Minibinder design against an Enterobacterales tail fiber assembly protein

The binder covers a patch of the tail fiber assembly protein formed by a short beta strand, the loop that follows it and the face of a neighboring helix. It is a helical protein of 78 residues that meets this surface with its second and third helices. All structures and outcomes here are computed, and none comes from a binding experiment.

Target sequence: YGYGECVMFYSTEIGFTVGRMSDSQVEITDDYWSELVIGQAGGKGIIANESGFPELSDPAPLTHDQQVAIANQKKAELLAAATFAISPLQYAVTAGIATDEEAARLTSWEDYRVAVMRTDTSTAPDIEWPTRPV

Starting binder sequence: QSSSRRLEREKFNELLNRLKRIRERFKRRVRERGLERLRPIVRSIEKNIEYLERAAKEGELERLINYLRFLIKKFEKI

The predicted pose of the binder on its target:
Amino acid sequence: YGYGECVMFYSTEIGFTVGRMSDSQVEITDDYWSELVIGQAGGKGIIANESGFPELSDPAPLTHDQQVAIANQKKAELLAAATFAISPLQYAVTAGIATDEEAARLTSWEDYRVAVMRTDTSTAPDIEWPTRPV
Amino acid sequence: QSSSRRLEREKFNELLNRLKRIRERFKRRVRERGLERLRPIVRSIEKNIEYLERAAKEGELERLINYLRFLIKKFEKI
Repeated sequence: YGYGECVMFYSTEIGFTVGRMSDSQVEITDDYWSELVIGQAGGKGIIANESGFPELSDPAPLTHDQQVAIANQKKAELLAAATFAISPLQYAVTAGIATDEEAARLTSWEDYRVAVMRTDTSTAPDIEWPTRPV
Repeated sequence: QSSSRRLEREKFNELLNRLKRIRERFKRRVRERGLERLRPIVRSIEKNIEYLERAAKEGELERLINYLRFLIKKFEKI
């Protein structure tokens, strides 16, 4: 299937369908629909022109909620990285085998983890992230 | 009801369920991987499922089976 004269139907209210669901839908070819779907998968939007025909457009800006969600994901990743760095250093200190350098690194990572935990992500995208230890 | 008509209904249901599984795979990619750009594709699949279910009540299953094959082929590539 997929003859050159196959059609899809589009309107802003319904979207793309293989059969007409409303008189408000315009026809497009399946090849053109495929180009639009590829563009959407790449982040482009769809807008209808004056005749109701769909065209690719630039992606919408991120909403505030989306920016907060991205920031919360980054916060979780930074906390996990700090915990990973702390775990062996904490053991070395607790077991009494840490070098002075390892003990200093533990303190730096612990301070960093607290600072990341306290970072307010509701102000996304304007977030001042703590500086990662060396 | 002829056995041919029953076989067409079974094929339609099989392919419709495949398309629904494709929908769920895209929904997981959006939810779990943050691929927000795929939300319009999920919506497109959902509208076509709505159309196909409504059209199936009118009994044109051979045509709808062909539509399902077309959609599955296109969306599996993405």

Mutations are always in the binder, and target residues are labeled as such. Each variant is built on and compared with the template, meaning the best design so far, which is initially the starting binder.

The first variant combines N48L, F70L and K74L. N48 hydrogen bonds to the backbone of target F16 and V18, F70 lies against target M8, V18, D30 and W33, and K74 touches target W33 and hydrogen bonds to target S34. The variant underperforms in silico, and no reliable binding mode emerges. Leucine cannot make those side-chain hydrogen bonds and offers less surface than phenylalanine, but the three effects cannot be separated.

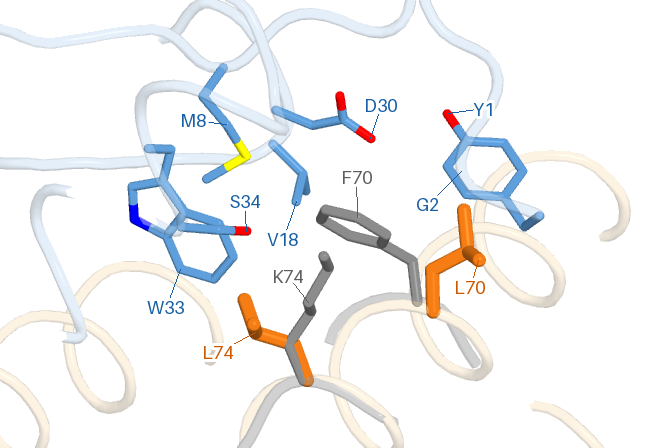
F70L and K74L overlaid on the template's pose near target M8, V18, D30, W33 and S34, with old side chains gray, new ones orange and target residues blue. Here and below, any dashes link polar atoms that lie close in one sampled model; the discussion ignores those that don't recur across predictions.

L52K, F70L and L71I come next. L52 grazes target V18, while L71 and F70 rest against it. Together the mutations are predicted to weaken binding, and the binder's placement becomes uncertain. A charge beside this hydrophobic cluster, or the reshaping of two of its members, could be responsible.

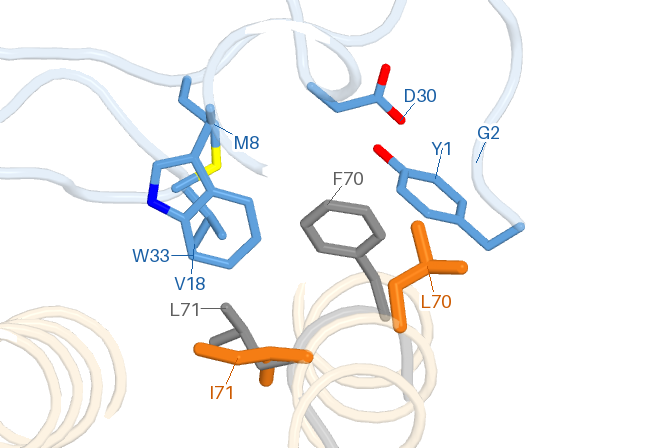
F70L and L71I overlaid on the template's pose near target M8, V18, D30 and W33.

L71P changes only the leucine that meets target V18. It is predicted to diminish binding, again without a dependable pose. Proline lacks the backbone NH needed for helical hydrogen bonding, so it probably distorts the third helix.

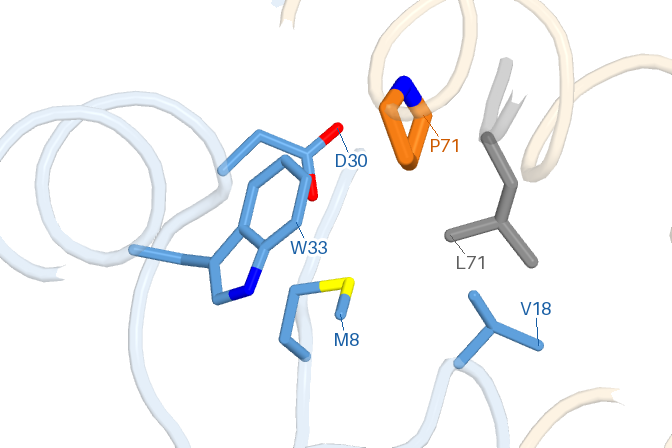
L71P near target M8, V18, D30 and W33.

Y67Q replaces another residue in contact with target V18. This variant outperforms the template in silico by a wide margin and takes its place. Q67 keeps the contact and adds a hydrogen bond to the backbone of target V18, while binder I41 loses touch with target A41. Either the new bond or the removal of a bulky ring could explain the gain.

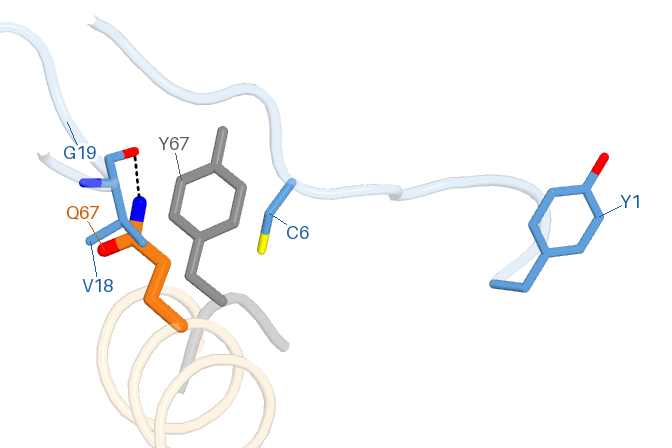
Y67Q near target Y1, C6, V18 and G19.

Y51R, L71I and K74R alter the tyrosine covering target V18, G19 and M21, the leucine on target V18 and the lysine by target W33 and S34. Predicted binding weakens sharply. The binder adopts a different pose, where R51 and I71 have no stable partner and R74 hydrogen bonds with target Q40. Disturbing two contacts with target V18 may dislodge it.

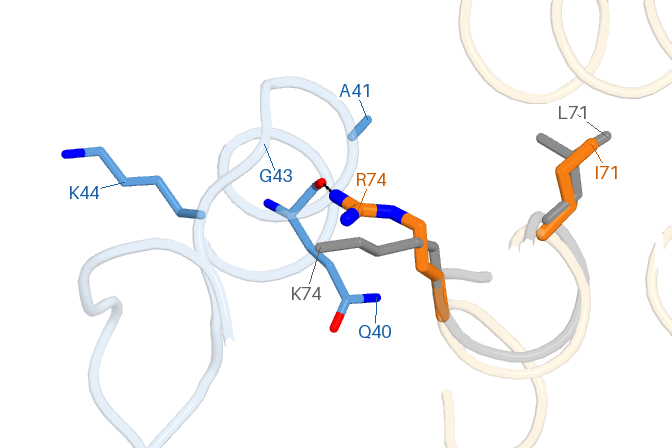
K74R and L71I, with the two binders superimposed, near target Q40, A41, G43 and K44.

K47T shortens a lysine lying along target I14 and T17. Predicted binding is essentially unchanged, so K47 stays. The threonine only brushes target I14, F16 and T17, suggesting that the lysine's contacts contribute little.

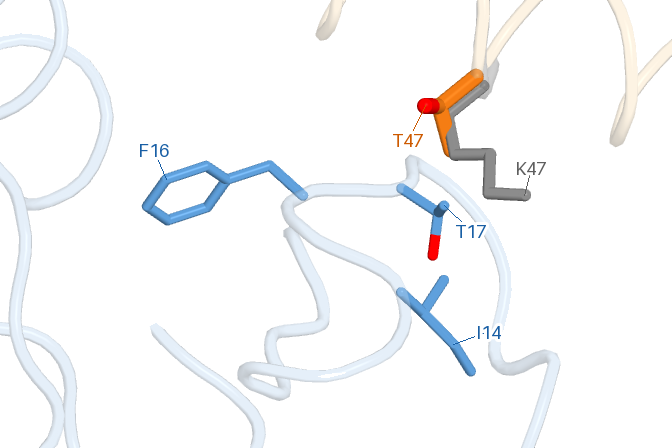
K47T near target I14, F16 and T17.

R31Y affects a first-helix residue with no lasting target contact. The variant performs about like the template in silico and is set aside. Y31 reaches target Q73 and binder I41 meets target Q40, while binder R37 loses a contact with target A41. These small exchanges apparently yield no net benefit.

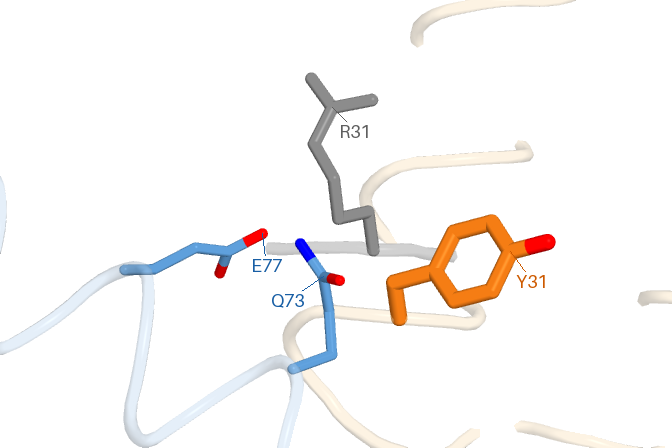
R31Y near target Q73 and E77.

Another variant joins R39T, Y51H and Q67M. R39 skims target Q66, Y51 covers target V18, G19 and M21, and Q67 bonds to the backbone of target V18. It underperforms badly in silico, with no trustworthy pose. The smaller, more polar ring at 51 and the longer nonpolar chain at 67 are plausible causes, though neither is isolated.

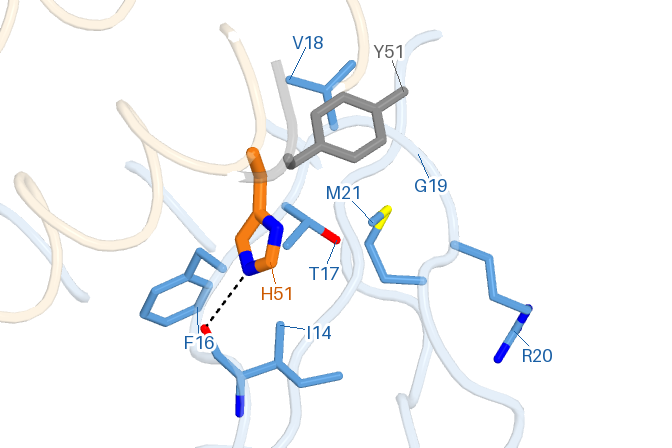
Y51H near target T17, V18, G19 and M21.

Q67A removes the amide that bonds to target V18. The computed outcome hardly moves, and Q67 remains. Alanine still touches target V18, although binder F70 loses contact with target C6 and V18. The hydrogen bond thus looks dispensable, and the earlier gain more likely comes from removing the tyrosine.

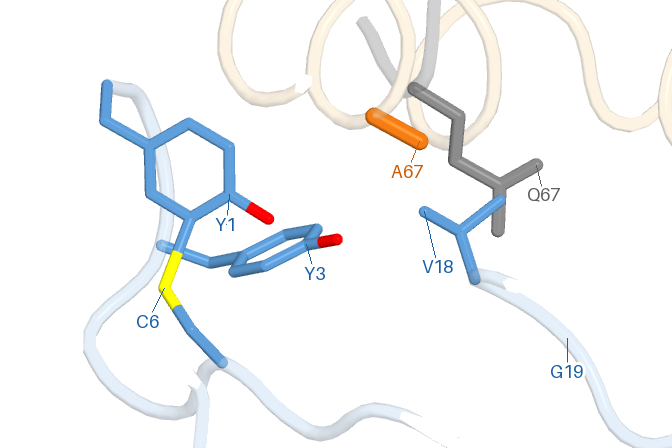
Q67A near target Y3, C6, V18 and G19.

E36I changes a glutamate that rests on target Q66 and I70. It neither boosts nor diminishes predicted binding appreciably and is not kept. I36 makes no persistent contact, so this outlying patch seems to matter little.

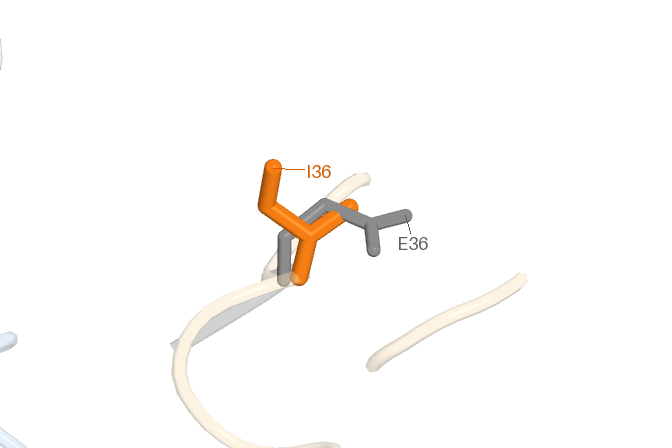
E36I with the two binders superimposed and no target residue close enough to draw.

E36D shortens the same glutamate beside target Q66 and I70 while keeping its charge. It too comes out level in silico, leaving the template as it is. D36 only grazes target Q66, again suggesting a tolerant position.

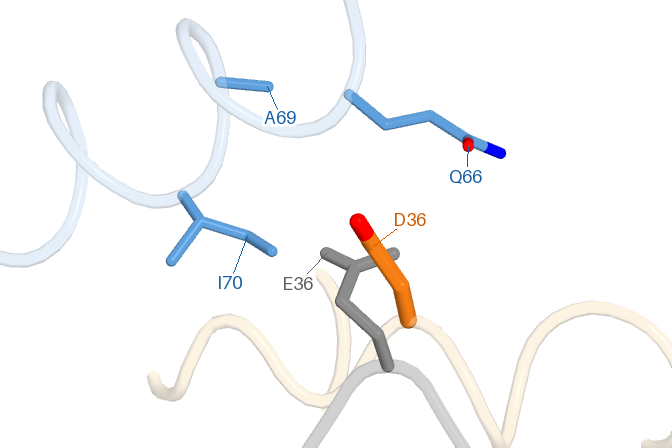
E36D near target Q66, A69 and I70.

S44D replaces a serine in faint contact with target F16. It is predicted to strengthen binding and becomes the template. D44 lies against target F16 and hydrogen bonds to its backbone, probably because the carboxylate can reach an exposed NH on the strand. Nearby, binder I41 regains target A41, while binder R37 and L38 lose some contact with that end of the target helix.

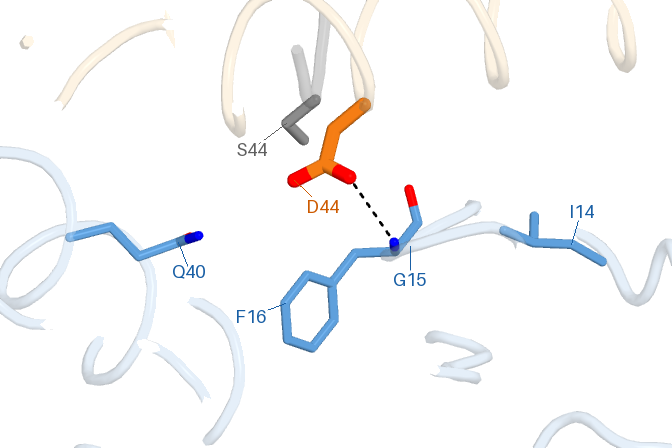
S44D near target I14, G15, F16 and Q40.

L38I, R43H and F75I are made together. L38 now just brushes target A41, R43 bonds to the backbone of target T12, and F75 leans on target W33. Predicted binding holds steady, and none is carried forward. I38 has no consistent partner, H43 bonds to the backbone of target I14, I75 still meets target W33, and binder R37 regains target A41. Position 75 may need only a hydrophobic side chain.

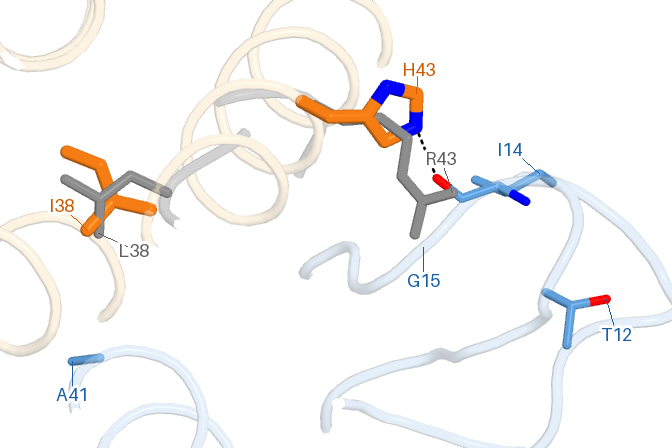
R43H and L38I near target T12, I14, G15 and A41.

K47E, E50K and Y51P change residues touching target I14, target M21 and the target loop around V18, respectively. The combination is predicted to diminish binding greatly, and the binder finds no convincing position. Proline is the likeliest cause, since it removes the ring and interrupts the second helix, but the two charge reversals may contribute.

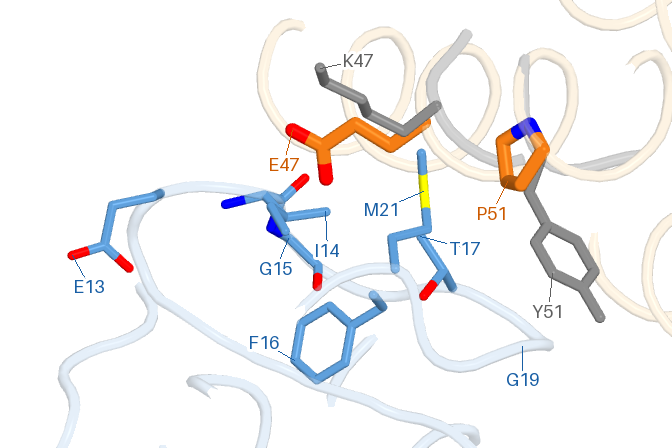
Y51P and K47E overlaid on the template's pose near target I14, T17, G19 and M21.

K47A trims the lysine on target I14 to a methyl group. The variant matches the template in silico and is not adopted. A47 makes only light contact with target I14, T17 and M21. Elsewhere, the backbone of binder E32 bonds to target Q73, and binder I41 leaves target A41. As with threonine, the long positive side chain seems unnecessary.

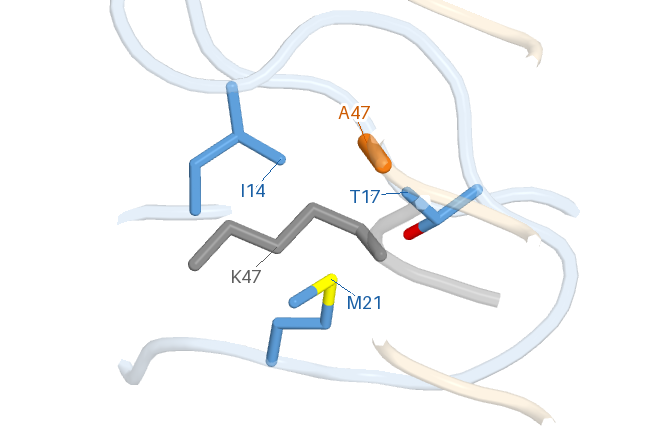
K47A near target I14, T17 and M21.

R37Q, K73E and K74V form the next variant. R37 bonds to the backbone of target A41 and touches target G43, K73 has no regular partner, and K74 meets target W33 and bonds to target S34. The set is predicted to boost binding and becomes the template. Q37 keeps the backbone bond and rests on target A41 and G43, V74 sits against target W33 and S34, and E73 stays clear. Binder L38, I41 and L52 gain contacts with target A41, Q40 and V18, respectively, while binder E50 loses target M21. Shorter side chains may allow a closer fit, and reduced positive charge may suit this acidic target, but no single mutation can be credited.

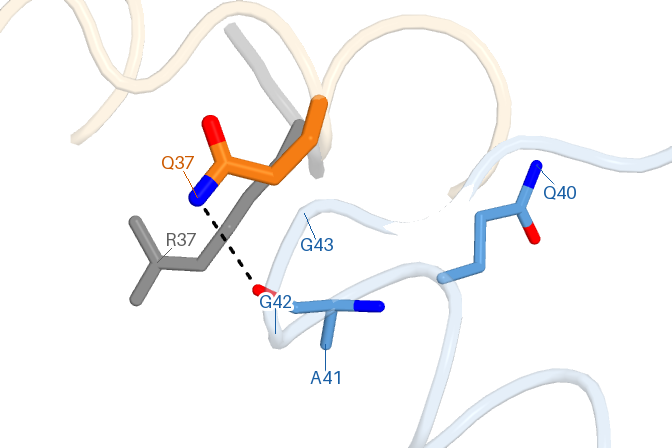
R37Q near target Q40, A41, G42 and G43.

N48Q, N66F and E73D change the asparagine bonded to the backbone of target F16 and V18, an asparagine grazing target Y3, and a glutamate away from the target. This variant underperforms in silico. Q48 keeps both bonds but loses its nonpolar contact with target V18. F66 spreads over target Y3 through C6, binder F70 gains target C6, and D73 touches nothing. Meanwhile, binder Q37 and V74 lose contacts with target A41 and S34. The longer amide or the added ring may shift the binder, though the contacts do not settle the cause.

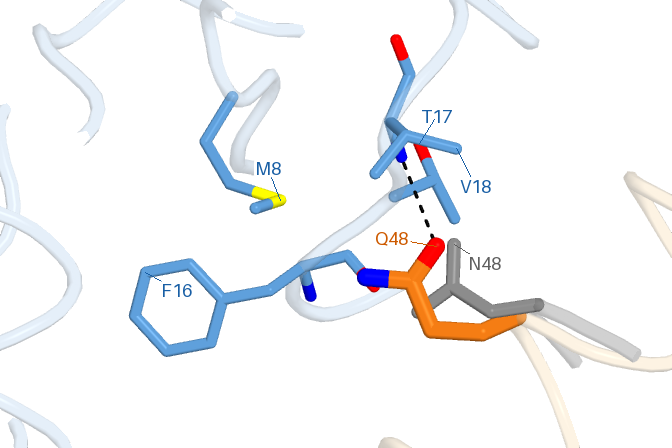
N48Q near target M8, F16, T17 and V18.

The best design carries R37Q, S44D, Y67Q, K73E and K74V. It far outperforms the starting binder in silico, and its interface is predicted with confidence.

Final binder sequence: QSSSRRLEREKFNELLNRLKRIRERFKRRVRERGLEQLRPIVRDIEKNIEYLERAAKEGELERLINQLRFLIEVFEKI

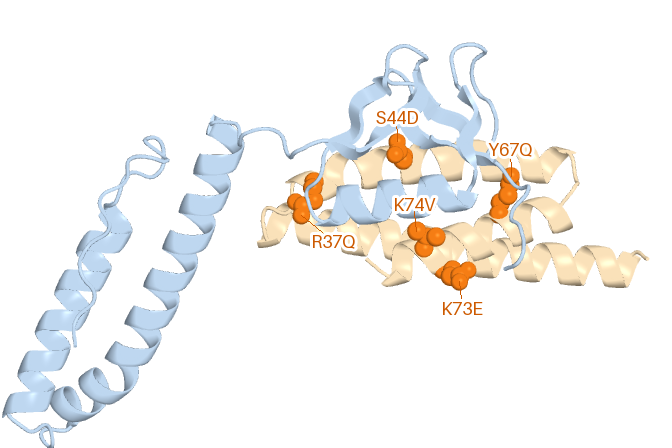
The final complex, with the target pale blue, the binder pale orange and side chains that differ from the start as orange spheres.

The predictions favor short polar side chains that bond to the target's backbone: D44 to target F16, N48 to target F16 and V18, and Q37 to target A41. Around target V18 they favor Y51, L52 and L71, with glutamine or alanine rather than tyrosine at 67. The target helix is covered by hydrophobic residues, with F70, L71, V74 and F75 on target W33, and L38, I41 and I78 toward target V37 and A41. Positions 31, 36 and 47 tolerate the single changes tried but gain nothing from them. The predictions argue against proline in the contact helices and against replacing N48, Y51, F70 or L71, although only L71 is tested alone, and only with proline.